# Designing an antibody Fv against ribosomal protein bL9

The target is large ribosomal subunit protein bL9 (rplI) from Lachnospira eligens.

Target sequence: MDVILLEDVKTLGKKGQIVKINDGYARNYVLPKKLGIEATAKNLNDLKLARKREEKEAAEELAAAKELAAKIKECTVTVSMKTGEGGRTFGTVSTKEVAEEAKKQLGLDIDKKKMKLDVPIKALGNYIIQIKLHKDVTAELTVKVVEK

Starting Fv, numbered sequentially along each chain: VH: EVQLVESGGGLVQPGRSLRLSCTASGFTFSDHYMDWVRQAPGKGLEWVAEIRNKANSYITYYAESVKGRFTISRDDSKSIVYLQMNSLRTEDTALYYCARGYSTSWYRYFDYWGKGTTVTVSS VL: DIQMTQSPSSVSASVGDRVTITCRASQSISSYLNWYQQKPGKAPKLLIYDASSLQSGVPSRFSGSGSGTDFTLTISSLQPEDFASYFCQQSYDTPYTFGGGTKVEME

Folding the sequences together gives this model.
Amino acid sequence: MDVILLEDVKTLGKKGQIVKINDGYARNYVLPKKLGIEATAKNLNDLKLARKREEKEAAEELAAAKELAAKIKECTVTVSMKTGEGGRTFGTVSTKEVAEEAKKQLGLDIDKKKMKLDVPIKALGNYIIQIKLHKDVTAELTVKVVEK
Amino acid sequence: EVQLVESGGGLVQPGRSLRLSCTASGFTFSDHYMDWVRQAPGKGLEWVAEIRNKANSYITYYAESVKGRFTISRDDSKSIVYLQMNSLRTEDTALYYCARGYSTSWYRYFDYWGKGTTVTVSS
Amino acid sequence: DIQMTQSPSSVSASVGDRVTITCRASQSISSYLNWYQQKPGKAPKLLIYDASSLQSGVPSRFSGSGSGTDFTLTISSLQPEDFASYFCQQSYDTPYTFGGGTKVEME
Repeated sequence: MDVILLEDVKTLGKKGQIVKINDGYARNYVLPKKLGIEATAKNLNDLKLARKREEKEAAEELAAAKELAAKIKECTVTVSMKTGEGGRTFGTVSTKEVAEEAKKQLGLDIDKKKMKLDVPIKALGNYIIQIKLHKDVTAELTVKVVEK
Repeated sequence: EVQLVESGGGLVQPGRSLRLSCTASGFTFSDHYMDWVRQAPGKGLEWVAEIRNKANSYITYYAESVKGRFTISRDDSKSIVYLQMNSLRTEDTALYYCARGYSTSWYRYFDYWGKGTTVTVSS
Repeated sequence: DIQMTQSPSSVSASVGDRVTITCRASQSISSYLNWYQQKPGKAPKLLIYDASSLQSGVPSRFSGSGSGTDFTLTISSLQPEDFASYFCQQSYDTPYTFGGGTKVEME
């Protein structure tokens, strides 16, 4: 029986390979354990179509993330801090505050859990926040911190 | 309980614009794809547009009949999906359903539907 | 675009009858086919997804079969509440397309 492996199987081969195995072994172990499926013309075609759809969707997701990253690179979010005597600032600007202001000012819905600050925002000035949009795409958002 | 409530339908003249809204409740809105499906009077169902979730970068898709005229968008903080319909034509006359896209790795289907909002485009 | 051809366009049947509705895709869509029921004045309801998987809360008299281009919805013993319109829909690729519908009417 020809079987398409759905997982790496040490004694048989790698995921995605077509292997010829004993019918009894296929019917009593490999197929019931969902380690593979029979390599019929229908199953091969169905897997090809599923892979093609997944590849198309992955490519579209990556392209959208790159486009969004390019747009974010040109953006600036303004956040206010309270200042006290002598112009000293109090507290820090959180990723939550930045995400809220990005939505208000730019209409961007950014997951604060995907934001990374290299340096805590404790003073007025310009900062860059990294945003992970995709496993292969990181955007940079400029945050301008001004006096309230 | 999952609820989808459409609003913003009405009677408009050809060439005008309309914005539909769909307010969602009873589920984690930000995890789902959201779709618009329309049904002309006495006719079958026609898929119009889809917007995917944040994990999929909010990518949008459109039926050829509406591409360039309609824009789907969403506000995850308010659990609302929108359909901006520009340059309306008489053939856009339909009941517009908001549908929840169930999003697992292999399956896409519309498991919950609103009651729809009626758009009539007439001179 | 993937065209979905649904037949028949209508069927007259009695309670207890077996009803078979077919749907054909213009290209292979693997098993990415859904079936919906729509009663007059109501929104569509998902019956079957992935060609043959029964949605939660749907009676077992409904079944789906097929893969590739040819698909079938079967109602094994029609009940009074099953008089409705039925639509297939491919979910393989955008634009997602529906069949033209089948109206199941009381004879």

All structures and outcomes described here are computational predictions, not measurements.

## 1. Heavy I59T/Y61R

Against the target, the heavy I59T/Y61R variant is predicted to perform as poorly as the starting design, which serves as the reference. The edits put a smaller, polar side chain in CDR-H2 and a positive charge in the adjoining framework. Neither design docks convincingly, so there are no reliable contacts to compare, and both edits are dropped.

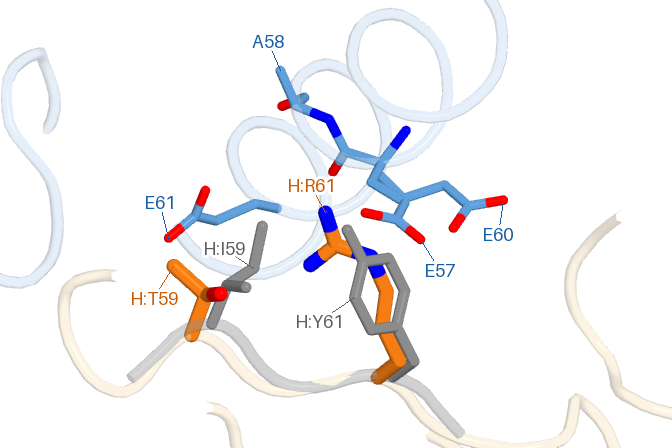
Heavy I59T/Y61R near target Glu57, Glu60 and Glu61, with the old binder laid onto the new pose, old side chains in gray, new ones in orange and target residues in blue. These views use one predicted model apiece and draw its polar contacts as dashes; the text counts only contacts that most of the models share.

## 2. Heavy I59T and light D93E/T94W

With heavy I59T and light D93E/T94W in place, predicted binding stays at the same poor level. A longer acid and a bulky aromatic ring in CDR-L3 still leave the Fv without a well-defined position on the target. The reference is unchanged.

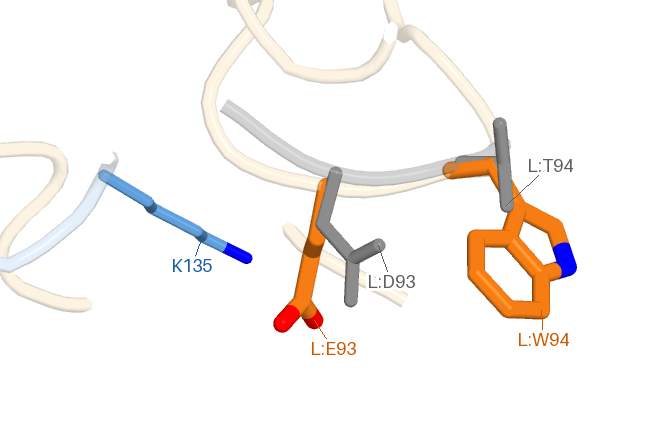
Light D93E/T94W near target Lys135, with the old binder overlaid on the new pose.

## 3. Heavy I59T and light S31Y

The modelled interaction made by the heavy I59T and light S31Y variant remains as weak as that of the reference. Tyrosine offers CDR-L1 a broader packing surface than serine, but no dependable binding mode emerges. Neither edit is kept.

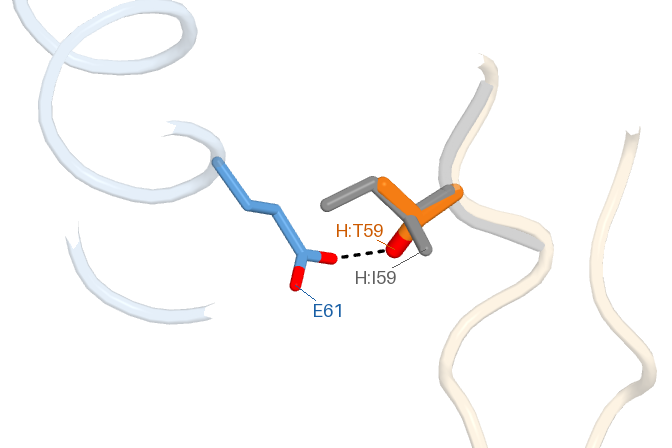
Heavy I59T beside target Glu61, with the old binder overlaid on the new pose.

## 4. Heavy D31R/I59T and light D93S

With heavy D31R/I59T and light D93S, affinity for the target is expected to stay put. Reversing a charge in CDR-H1 and removing an acid from CDR-L3 make the Fv more positive, yet its placement remains uncertain. The starting design is still the reference.

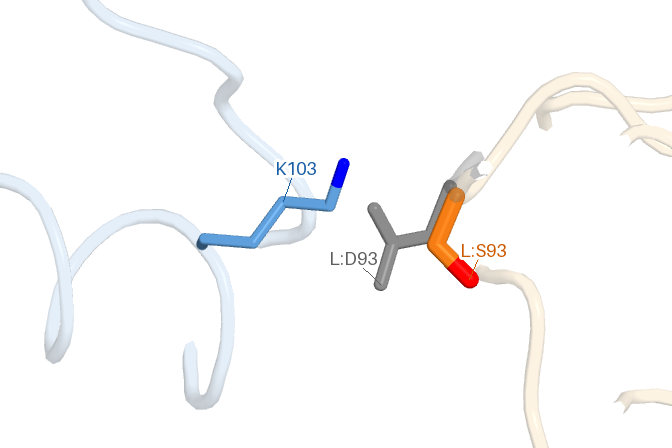
Light D93S near target Lys103, with the old binder overlaid on the new pose.

## 5. Heavy S57W/W106R

Against the target, the heavy S57W/W106R variant is predicted to perform far better than the reference. The Fv now adopts a credible pose. Heavy Trp57, in CDR-H2, lies against target Glu61, Ala64, Ala65 and Leu133, while heavy Arg106, in CDR-H3, only grazes target Arg53.

An indole ring can cover nonpolar alanine and leucine surfaces that serine cannot, so Trp57 plausibly acts as an anchor. Removing the bulky heavy Trp106 may also matter, and this variant cannot separate the effects. Both edits enter the new reference.

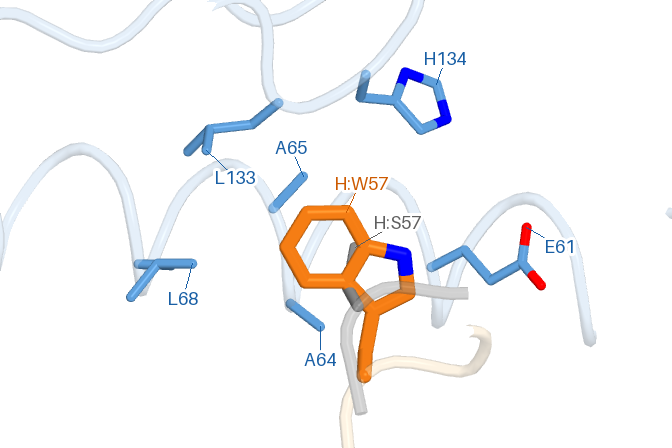
Heavy S57W among target Glu61, Ala64, Ala65 and Leu133.

## 6. Light D50A

With light D50A in place, predicted binding falls. Neither aspartate nor alanine at this CDR-L2 position keeps a lasting contact with the target. The losses appear elsewhere, at target Arg53, which gives up its hydrogen bonds to the backbones of heavy Ser105 and light Tyr92 and its packing against light Tyr32.

Light Asp50 may help support the loops around that arginine, although its own contacts do not explain the result. The reference keeps it.

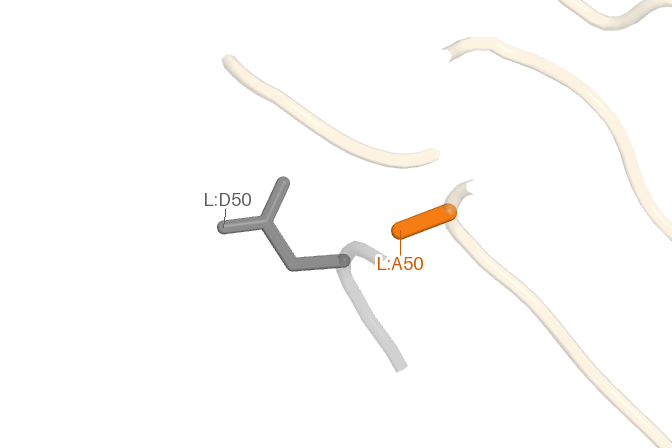
Light D50A, with no target residue close enough to be drawn.

## 7. Heavy W57M

The modelled interaction made by the heavy W57M variant keeps about the strength of the reference. Methionine still covers target Ala64 and Ala65, but exchanges Glu61 and Leu133 for Leu68. Heavy Asn56 gains a hydrogen bond to target Glu61, and heavy Arg108 settles against target Arg53, whose bond to the heavy Ser105 backbone is lost.

A flexible hydrophobic side chain seems able to stand in for the ring. With no clear gain, Trp57 stays.

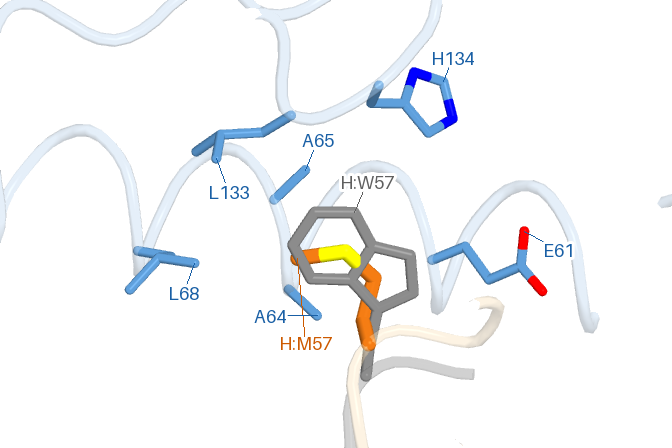
Heavy W57M among target Ala64, Ala65, Leu68 and Leu133.

## 8. Heavy W57Y

After heavy W57Y, affinity is expected to stay roughly where it is. Tyrosine retains the packing partners of tryptophan, adds target His134 and hydrogen-bonds to the backbone of target Leu133. Farther away, light Ser30 trades a hydrogen bond to target Asp46 for contact with Leu49.

This patch apparently accepts several large side chains, and extra contacts need not mean a better design. The reference retains Trp57.

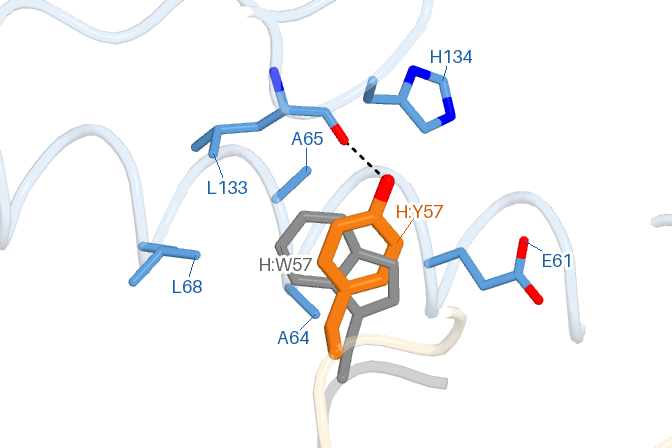
Heavy W57Y beside target Glu61, Ala64, Leu133 and His134.

## 9. Light S31W/S91D/T94K

Against the target, the light S31W/S91D/T94K variant is predicted to perform better than the reference. In CDR-L1, Ser31 has no stable partner, whereas Trp31 rests on target Asp46, Leu47 and Ala50. In CDR-L3, Thr94 only brushes target Lys56, whereas Lys94 forms salt bridges with target Glu57 and Glu60. Light Asp91 turns a faint contact with target Arg53 into a hydrogen bond from its own backbone.

Heavy Trp57 also moves, leaving target Glu61 and Ala64 for Ile110 and a hydrogen bond to the Leu133 backbone. Lysine's reach and charge suit the acidic stretch of the target helix, but no edit can be credited alone. All three are carried forward.

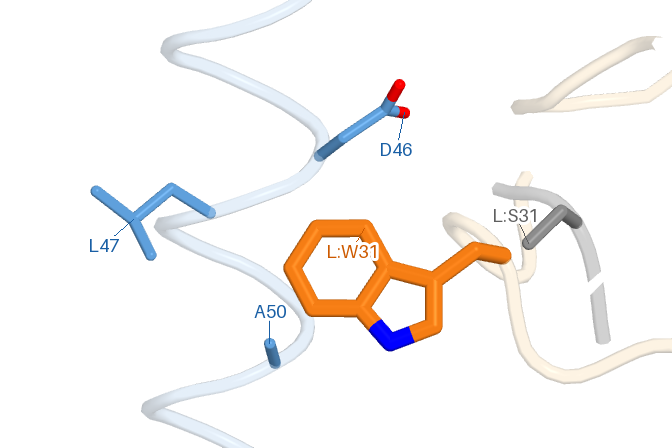
Light S31W beside target Asp46, Leu47 and Ala50.

## 10. Heavy N56R/S105H/R108Q and light S30N

With heavy N56R/S105H/R108Q and light S30N in place, predicted binding falls sharply. Locally, little looks amiss. Heavy Arg56 forms a salt bridge with target Glu61, heavy His105 preserves the serine's contacts, and light Asn30 still bonds to the backbone of target Asp46. Heavy Gln108 loses only a marginal contact with target Arg53.

The whole pose shifts, however. Heavy Lys54 switches its salt bridge from target Asp109 to Asp111, and heavy Trp57 leaves target Leu68 and Ile110 for Lys114 and Lys132. Losing that hydrophobic seat may explain the drop, though the responsible edit is unclear. The reference stands.

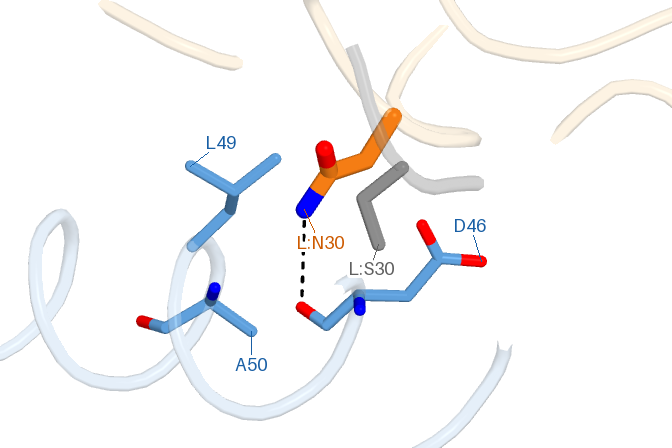
Light S30N near target Asp46, Leu49 and Ala50.

## 11. Heavy K54N and light I29W/S30K/K94H

The modelled interaction made by the heavy K54N and light I29W/S30K/K94H variant loses a great deal of strength against the reference. The Fv no longer docks reliably. The edits remove heavy Lys54, which pairs with target Asp109, and light Lys94, which pairs with target Glu57 and Glu60. Asparagine and a mostly neutral histidine are poor substitutes for those charges.

The larger CDR-L1 residues could also disturb the fit near target Asp46 and Leu49, so the cause remains open. All four edits are discarded.

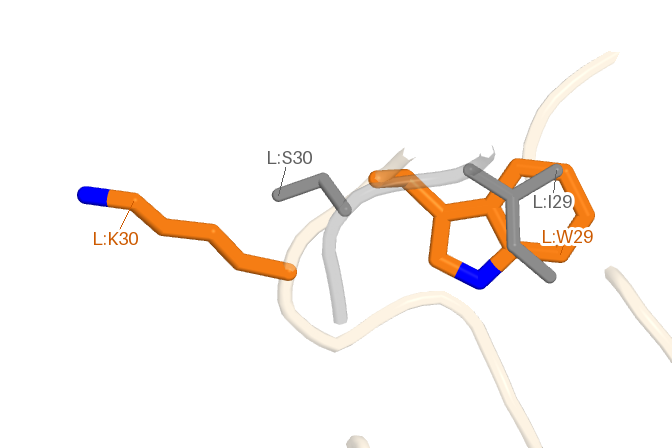
Light I29W/S30K, with the old binder overlaid on the new pose and no target residue near enough to be drawn.

## 12. Heavy N53D/N56K/I59T/Y102S and light D50Y

With heavy N53D/N56K/I59T/Y102S and light D50Y, affinity is expected to increase slightly. Where heavy Asn56 hardly reaches target Glu61, Lys56 lies along it and forms a salt bridge. Heavy Thr59 has less contact with target Ala64 than isoleucine does. Elsewhere, heavy Trp57 picks up target Ile131, and the heavy Arg106 backbone bonds to target Arg53.

Heavy positions 53 and 102 and light position 50 have no persistent target contact before or after. The salt bridge is a plausible contributor, but it is not tested alone, and a similar bridge does not rescue variant 10. All five edits pass into the reference.

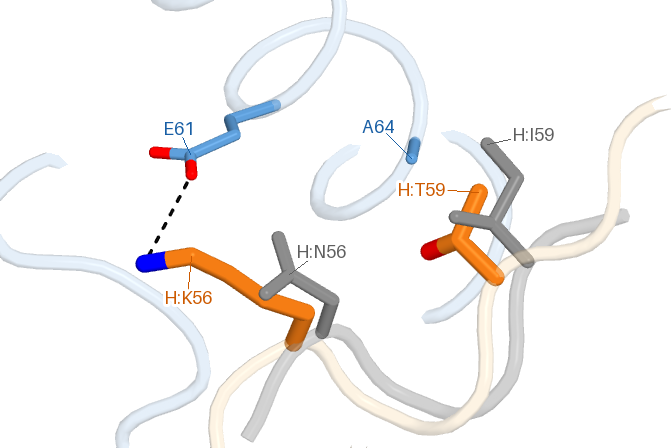
Heavy N56K/I59T beside target Glu61 and Ala64.

## 13. Light W31K/D91Q

Against the target, the light W31K/D91Q variant is predicted to perform on par with the reference. Light Lys31 gives up the tryptophan's packing against target Ile37, Asp46 and Leu47. Light Gln91 keeps the hydrogen bond to target Arg53, as is reasonable for a bond made by the binder's backbone.

Either light Trp31 contributes little, or gains elsewhere, such as heavy Thr59 against target Ala64, offset its loss. Neither edit is adopted.

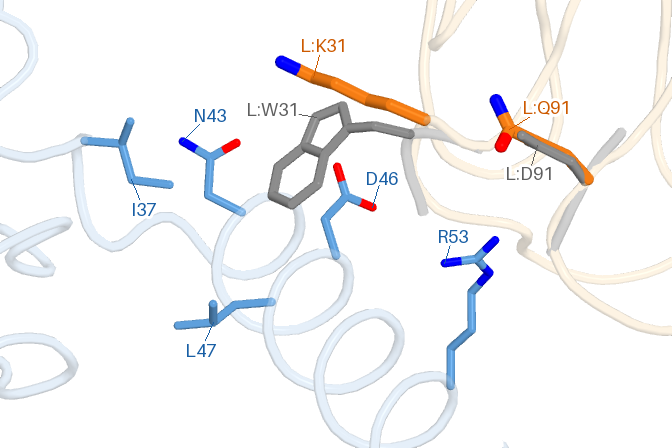
Light W31K/D91Q with target Ile37, Asp46, Leu47 and Arg53.

## 14. Heavy K56Y/W57L and light Y92W

With heavy K56Y/W57L and light Y92W in place, predicted binding falls. Heavy Tyr56 replaces the salt bridge to target Glu61 with hydrogen bonds to the target backbone. Heavy Leu57 still meets target Leu68 and Leu133 and adds Ala65, but loses Ile110, Ile131 and the bond to the Leu133 backbone. Light Trp92 packs much as tyrosine does, without its hydrogen bond to the backbone of target Leu49.

Heavy Lys54 and Tyr58 also let go of target Asp109. Together, these changes suggest a poorer fit for CDR-H2, though the light chain edit may share the blame. The reference is retained.

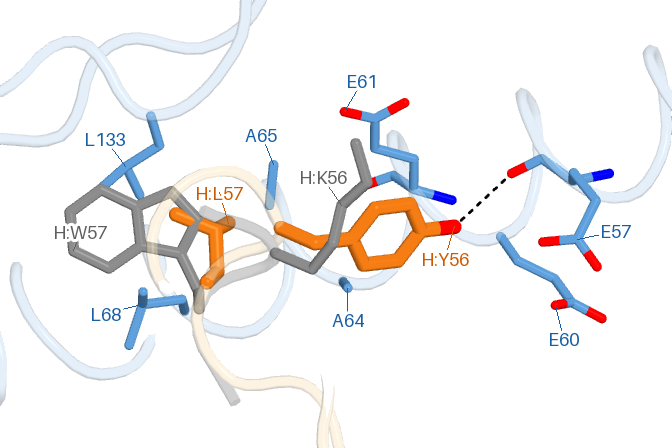
Heavy K56Y/W57L among target Glu57, Glu61, Ala65, Leu68 and Leu133.

## The resulting design and what the predictions favor

The best design is variant 12, which is predicted to bind far better than the start, with a confidently modelled interface. It carries heavy N53D/N56K/S57W/I59T/Y102S/W106R and light S31W/D50Y/S91D/T94K.

Final Fv: VH: EVQLVESGGGLVQPGRSLRLSCTASGFTFSDHYMDWVRQAPGKGLEWVAEIRDKAKWYTTYYAESVKGRFTISRDDSKSIVYLQMNSLRTEDTALYYCARGSSTSRYRYFDYWGKGTTVTVSS VL: DIQMTQSPSSVSASVGDRVTITCRASQSISWYLNWYQQKPGKAPKLLIYYASSLQSGVPSRFSGSGSGTDFTLTISSLQPEDFASYFCQQDYDKPYTFGGGTKVEME

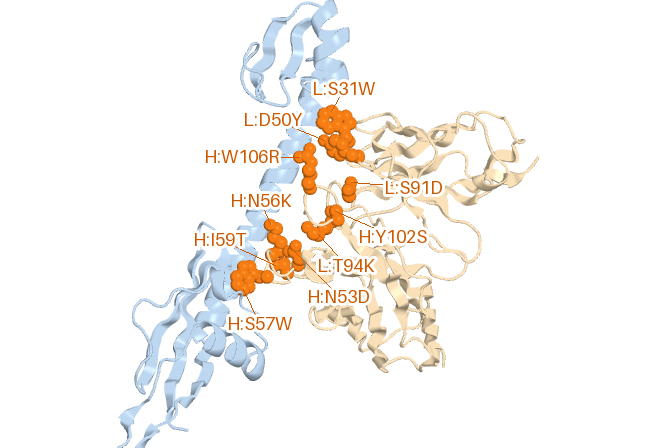
The whole final complex, with the target in pale blue, the binder in pale orange and side chains that differ from the start as orange spheres.

The predictions favor a large hydrophobic or aromatic residue at heavy position 57, facing target Leu68, Ile110, Ile131 and Leu133. Tryptophan fills this role, with methionine and tyrosine comparable in an earlier background. They also favor positive side chains opposite the target's acids: heavy Arg52 at Glu57, heavy Lys54 at Asp109, heavy Lys56 at Glu61, and light Lys94 at Glu57 and Glu60. Light Asp93 supplies the reverse pairing with target Lys56.

Target Arg53 is held by backbone hydrogen bonds from CDR-H3 and CDR-L3 and by the rings of light Tyr32 and Tyr92, so loop shape probably matters there. Small polar residues, light Ser30 and Ser67, bond to the target around Lys42 and Asp46, while light positions 31 and 91 appear more forgiving.

The predictions argue against alanine at light position 50, even though that site has no steady target contact. Less certainly, since the evidence comes from combined edits, they argue against removing the salt-bridging lysines, crowding light positions 29 and 30, or making changes that draw CDR-H2 away from target Asp109 and the neighboring hydrophobic patch.